Researcher: The target is acyl carrier protein from Actinomycetes: MAENMSKDEIIRTVTELVAAEFGRPAEELTPDTDLSSVEGADSVKVLRSVARIERTFDIELEDDQVFGFKTINHVADAVAALIAERS

The starting design is a 93-residue minibinder: SLEKYLRLRRKLRATLEMLKIIADAVPMPRVKEILSRVYDELLSMFDAGRGLREIAEVFLREYKRYEEEFRRDPLFDLIDFARRGFERIAREA

Where do they meet?

Modeller: All structures and outcomes here are computed, not measured. Binder helices 1 and 4 cover a hydrophobic target patch including Leu47, Val50 and Phe67. Beside it lie the target's Arg48 and its acidic Glu54, Glu60, Glu62, Asp63 and Asp64. Each candidate alters the incumbent, the best binder so far, and is compared with it.

Researcher: What do p.Lys11Gly and p.Phe81His do together?

Modeller: They are predicted to be neutral, so the starting design stays. On helix 1, Gly11 loses lysine's salt bridge to target Glu62. On helix 4, His81 trades packing against target Val50 and Glu54 for hydrogen bonds to Glu54 and Asp63. Losses and gains may cancel.

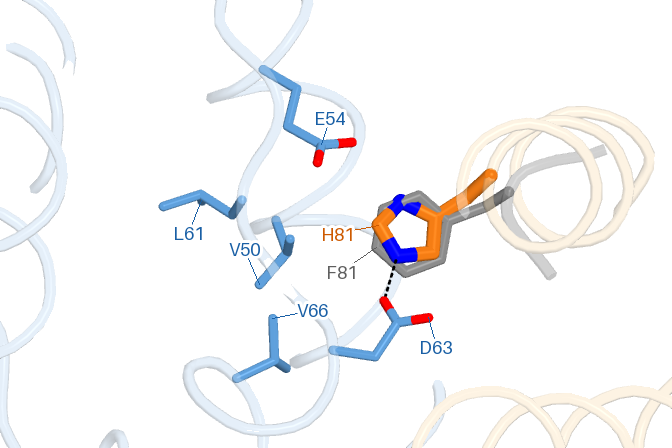
Binder change p.Phe81His near target Val50, Glu54 and Asp63, with the old side chain gray, the new orange and target residues blue. The close-ups each come from a single predicted structure, whose polar contacts are dashed; the text goes by what most predictions agree on, which may be fewer bonds.

Researcher: And p.Met18Ser, on helix 1?

Modeller: It scores level with the incumbent and is not kept. Methionine rests against target Leu47, Asp63 and Phe67. Serine loses Leu47 but hydrogen-bonds to Asp63, perhaps an even exchange.

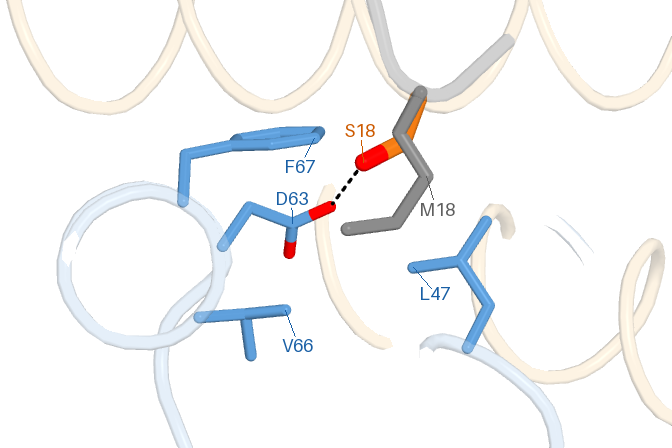
Change p.Met18Ser beside target Leu47, Asp63 and Phe67.

Researcher: What about p.Phe81Arg?

Modeller: The modelled interaction gets much stronger, making this the incumbent. Where phenylalanine only packed, arginine forms salt bridges with target Glu54 and Asp63 and hydrogen-bonds to the Leu61 backbone. Its long, positive side chain appears to suit this acidic area, although binder Arg88 loses its own bridge to Asp63.

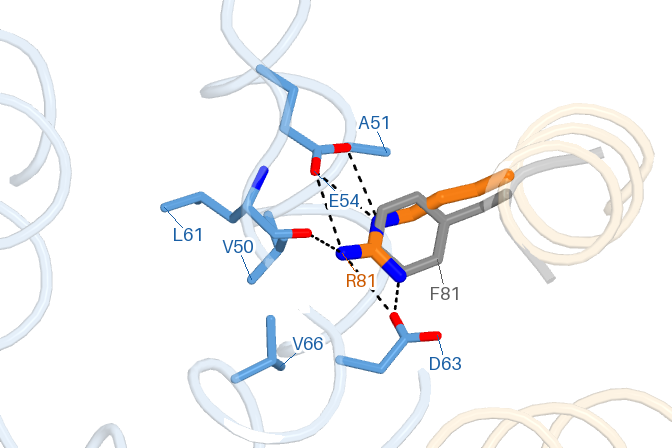
Change p.Phe81Arg among target Glu54, Leu61 and Asp63.

Researcher: How does p.Leu78Met fare on helix 4?

Modeller: It is predicted to impair binding and is dropped. Methionine keeps leucine's contacts with target Leu47 and Arg48 and adds Val44, while binder Met18 loses target Val66. The contacts do not clearly explain the decline.

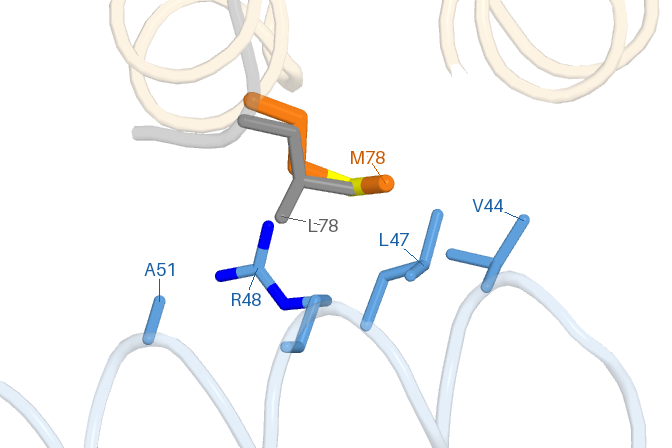
Change p.Leu78Met near target Val44, Leu47 and Arg48.

Researcher: Take p.Arg10Met with p.Arg81Tyr.

Modeller: That candidate scores far below the incumbent. Helix 1 loses Arg10's salt bridge to target Asp64. Tyr81 lies against target Val50, Ala51 and Glu54 but lacks arginine's bridges and backbone hydrogen bond. Lost charge pairing probably matters, though either change could be responsible.

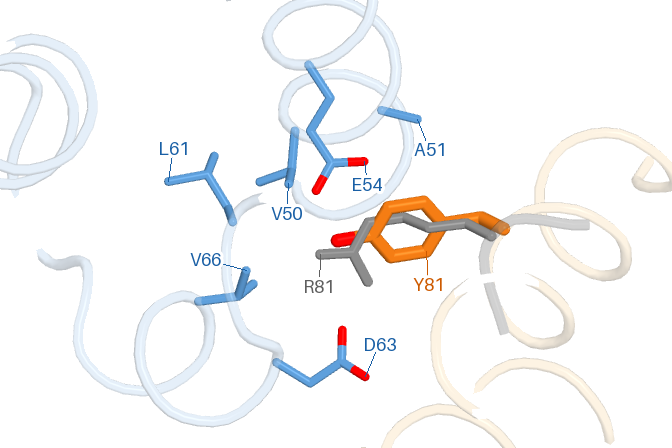
Change p.Arg81Tyr beside target Val50, Ala51 and Glu54.

Researcher: What of p.Leu75Phe, in the loop before helix 4?

Modeller: The modelled interaction is about unchanged, so Leu75 stays. Leucine only grazes target Arg48, whereas phenylalanine packs against both Arg48 and Val44. The extra contact brings no evident benefit.

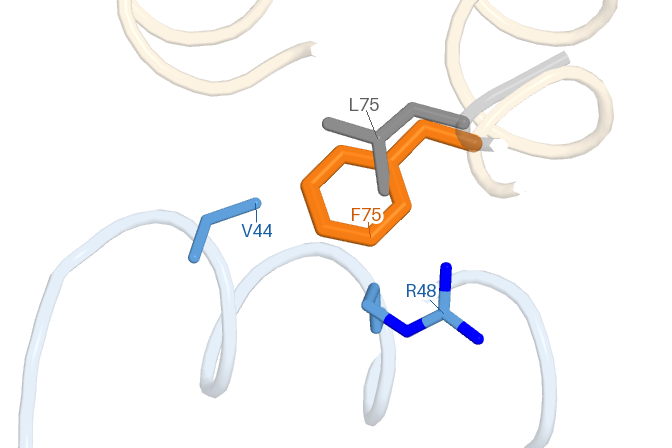
Change p.Leu75Phe near target Val44 and Arg48.

Researcher: And p.Thr15Ile with p.Leu78Val?

Modeller: The pair is predicted to improve binding, and both carry forward. On helix 1, Ile15 replaces threonine's hydrogen bond to target Asp63 with packing. The smaller Val78 still meets target Leu47 and Arg48, while binder Ile21 and Ala25 gain contact with target Val44. The helices may settle more snugly, but neither change can be credited alone.

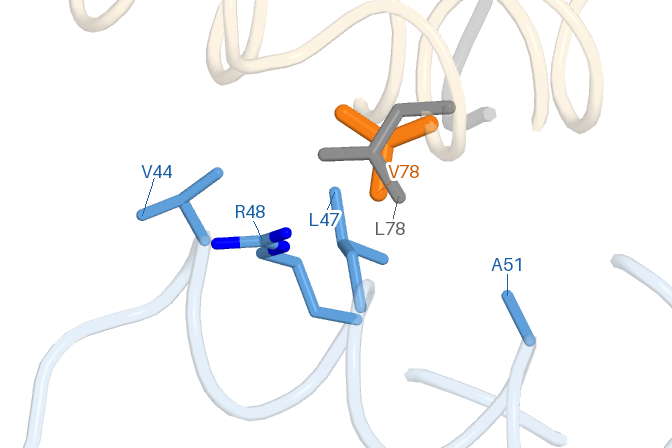
Change p.Leu78Val beside target Val44, Leu47 and Arg48.

Researcher: What happens with p.Arg81Glu?

Modeller: The modelled interaction gets much weaker, so Arg81 stays. The bridges to target Glu54 and Asp63 disappear, along with the Leu61 backbone bond. Glutamate instead puts a negative charge near Glu54, which probably repels it.

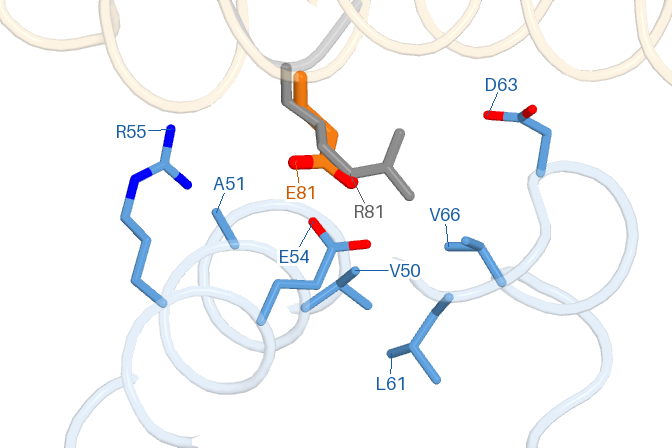
Change p.Arg81Glu among target Glu54, Leu61 and Asp63.

Researcher: How about p.Glu17Asp plus p.Pro74Asp?

Modeller: Together they are predicted to be neutral, and neither is kept. On helix 1, Asp17 leans on target Phe67 as glutamate did. In the loop, Asp74 merely brushes target Arg48, like proline. Such similar contacts fit the similar outcome.

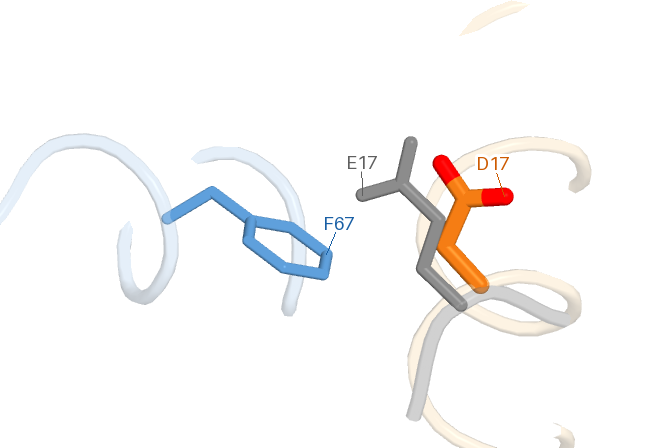
Change p.Glu17Asp beside target Phe67.

Researcher: And p.Ile22Lys with p.Gly85Asp?

Modeller: This candidate scores far below the incumbent. Originally, Ile22 on helix 1 lightly contacts target Leu47, and Gly85 on helix 4 just reaches target Asp63. The candidate cannot be placed reliably, so its contacts are unknown. A charge beside leucine, or an acid crowding another acid, could be unfavorable.

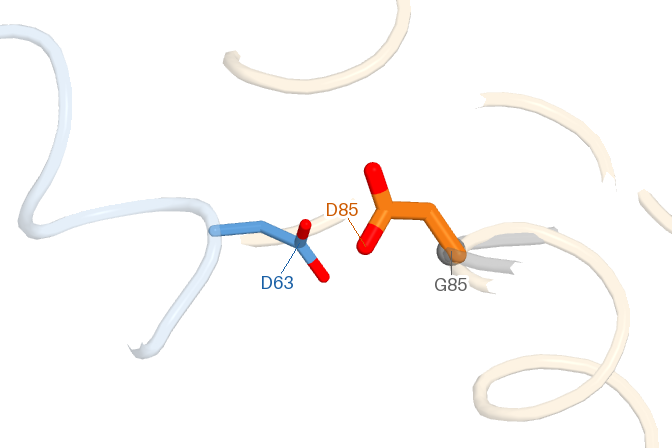
Change p.Gly85Asp near target Asp63, with the candidate overlaid on the incumbent's pose.

Researcher: What do p.Val78Glu and p.Arg88Lys give?

Modeller: They are predicted to be deleterious and are dropped. Glu78 forms a salt bridge with target Arg48 but gives up valine's packing there and on Leu47. On helix 4, Lys88 keeps arginine's bridge to target Glu60 but loses Asp63. The new charge pair apparently cannot offset the combined losses.

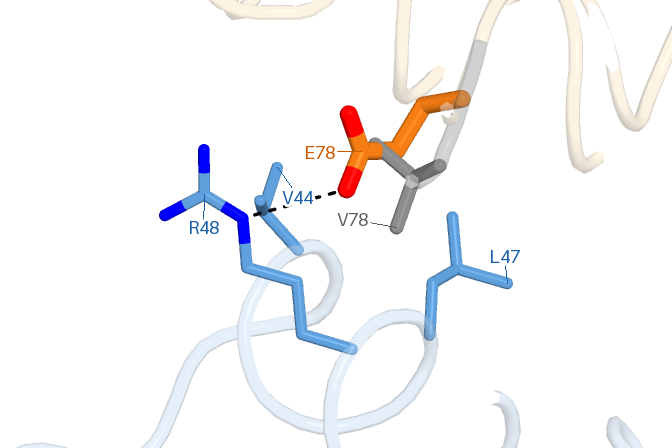
Change p.Val78Glu near target Val44, Leu47 and Arg48.

Researcher: Consider p.Ile22Leu with p.Arg81Gln.

Modeller: The modelled interaction weakens greatly, and the incumbent stands. Leu22 loses isoleucine's faint contact with target Leu47. Uncharged Gln81 only skims the target around Val50 and Glu54, making none of arginine's bridges. That seems the likelier cause, though the changes are not separated.

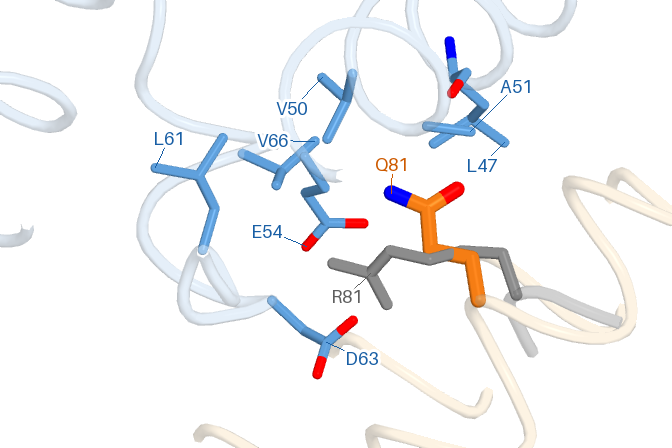
Change p.Arg81Gln among target Val50, Glu54 and Asp63.

Researcher: What does p.Met18Ser do in the current incumbent?

Modeller: Here it is predicted to be strongly beneficial, and it carries forward. Serine gives up methionine's packing against target Val66 and Phe67, keeps Leu47 and hydrogen-bonds to Asp63. Binder Ile22 now packs against target Leu47, and binder Arg81 against target Val50. The same change is neutral in the starting design, so a smaller residue may allow a closer fit only with some combination of the binder's Ile15, Val78 and Arg81.

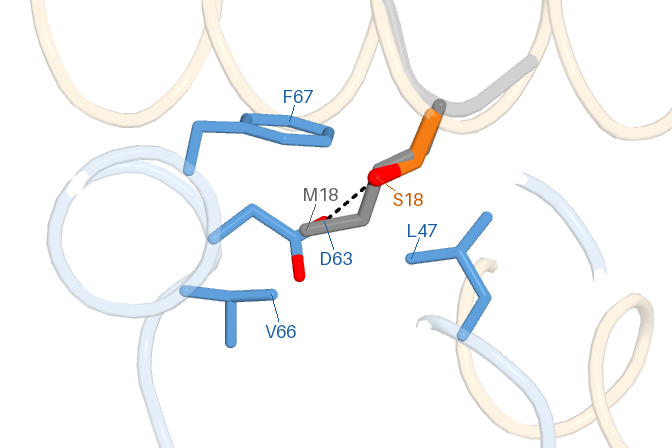
Change p.Met18Ser near target Leu47, Asp63, Val66 and Phe67.

Researcher: And p.Arg88Glu?

Modeller: It is predicted to impair binding severely, so Arg88 stays. Arginine bridges target Glu60 and Glu62. Glutamate loses both links and sits near Glu62, presumably turning attraction into repulsion.

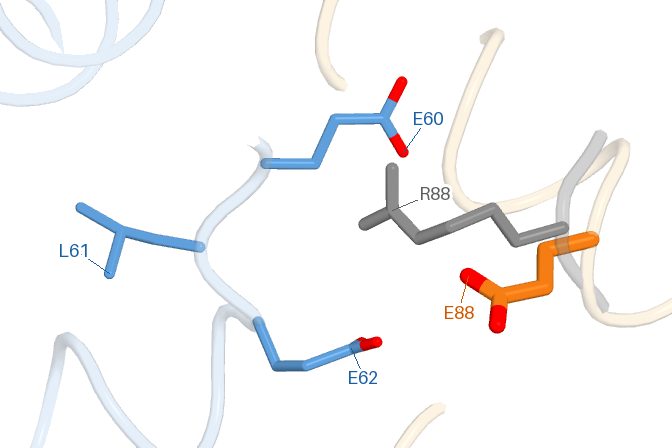
Change p.Arg88Glu beside target Glu60 and Glu62.

Researcher: What about p.Ser18Lys with p.Arg81Tyr?

Modeller: The pair scores far below the incumbent. Lys18 replaces serine's hydrogen bond to target Asp63 with a salt bridge and reaches Phe67. Tyr81 retains the packing but loses arginine's polar links to target Glu54, Asp63 and Leu61. That loss, renewed bulk at binder position 18, or both may be responsible.

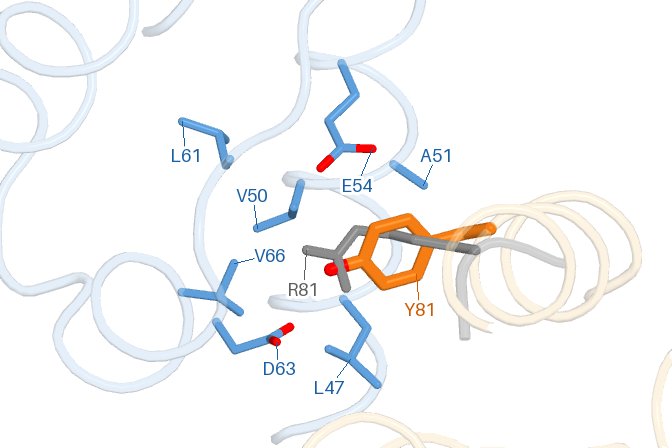
Change p.Arg81Tyr among target Val50, Glu54 and Asp63.

Researcher: How does p.Lys11Glu fare?

Modeller: It is predicted to be neutral, and Lys11 stays. Glutamate loses the bridge to target Glu62 and sits near the negative charges of Glu62 and Asp63. However, it hydrogen-bonds to the target backbone at Asp63 and Asp64, which may compensate.

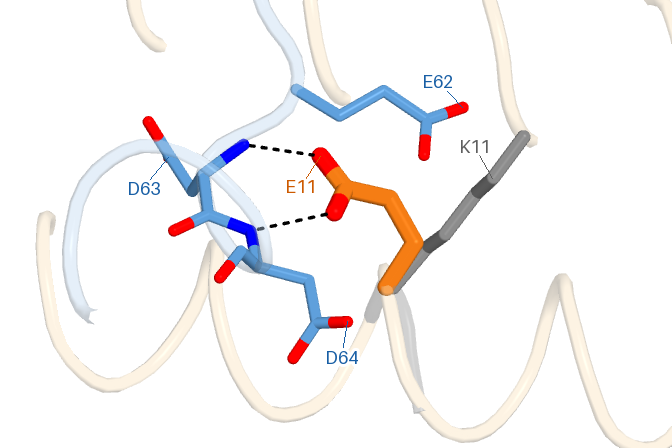
Change p.Lys11Glu near target Glu62, Asp63 and Asp64.

Researcher: Which design is best overall?

Modeller: The one carrying p.Thr15Ile, p.Met18Ser, p.Leu78Val and p.Phe81Arg, which scores far above the start and has a confidently predicted interface: SLEKYLRLRRKLRAILESLKIIADAVPMPRVKEILSRVYDELLSMFDAGRGLREIAEVFLREYKRYEEEFRRDPLFDVIDRARRGFERIAREA

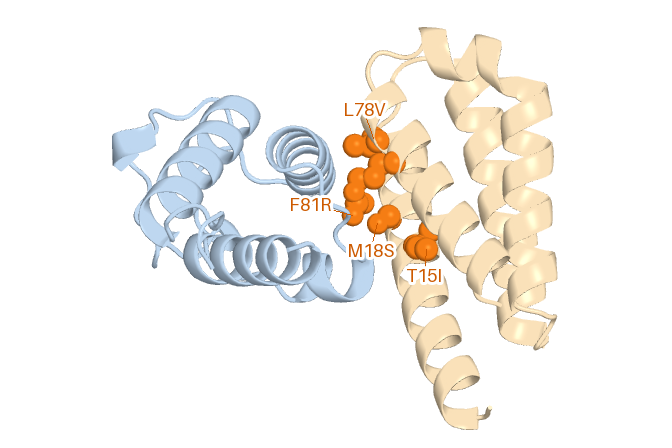
The whole final complex, with the target pale blue, the binder pale orange and side chains differing from the start as orange spheres.

Researcher: What does this target want from a binder?

Modeller: The predictions favor positive side chains on helix 4 facing the target's acids. Binder Arg81 reaches target Glu54, Asp63 and the Leu61 backbone, while binder Arg88 pairs with target Glu60 and Glu62. Binder Arg84 and Asp77 also bridge target Glu54 and Arg48 respectively, though neither is varied.

Across target Val44, Leu47 and Phe67, the favored design places aliphatic binder residues: Ala14, Ile21, Ile22, Ala25 and Val78. Against target Asp63 it has Ile15, supported only jointly with Val78, and the small, hydrogen-bonding Ser18, whose benefit depends on the surrounding design.

The predictions argue against acids at binder positions 81 and 88, methionine at 78, and Lys22 combined with Asp85. Every candidate that replaces Arg81 falls far behind. Binder positions 11, 17, 74 and 75 appear tolerant of the changes tried, and extra contacts alone do not ensure stronger predicted binding.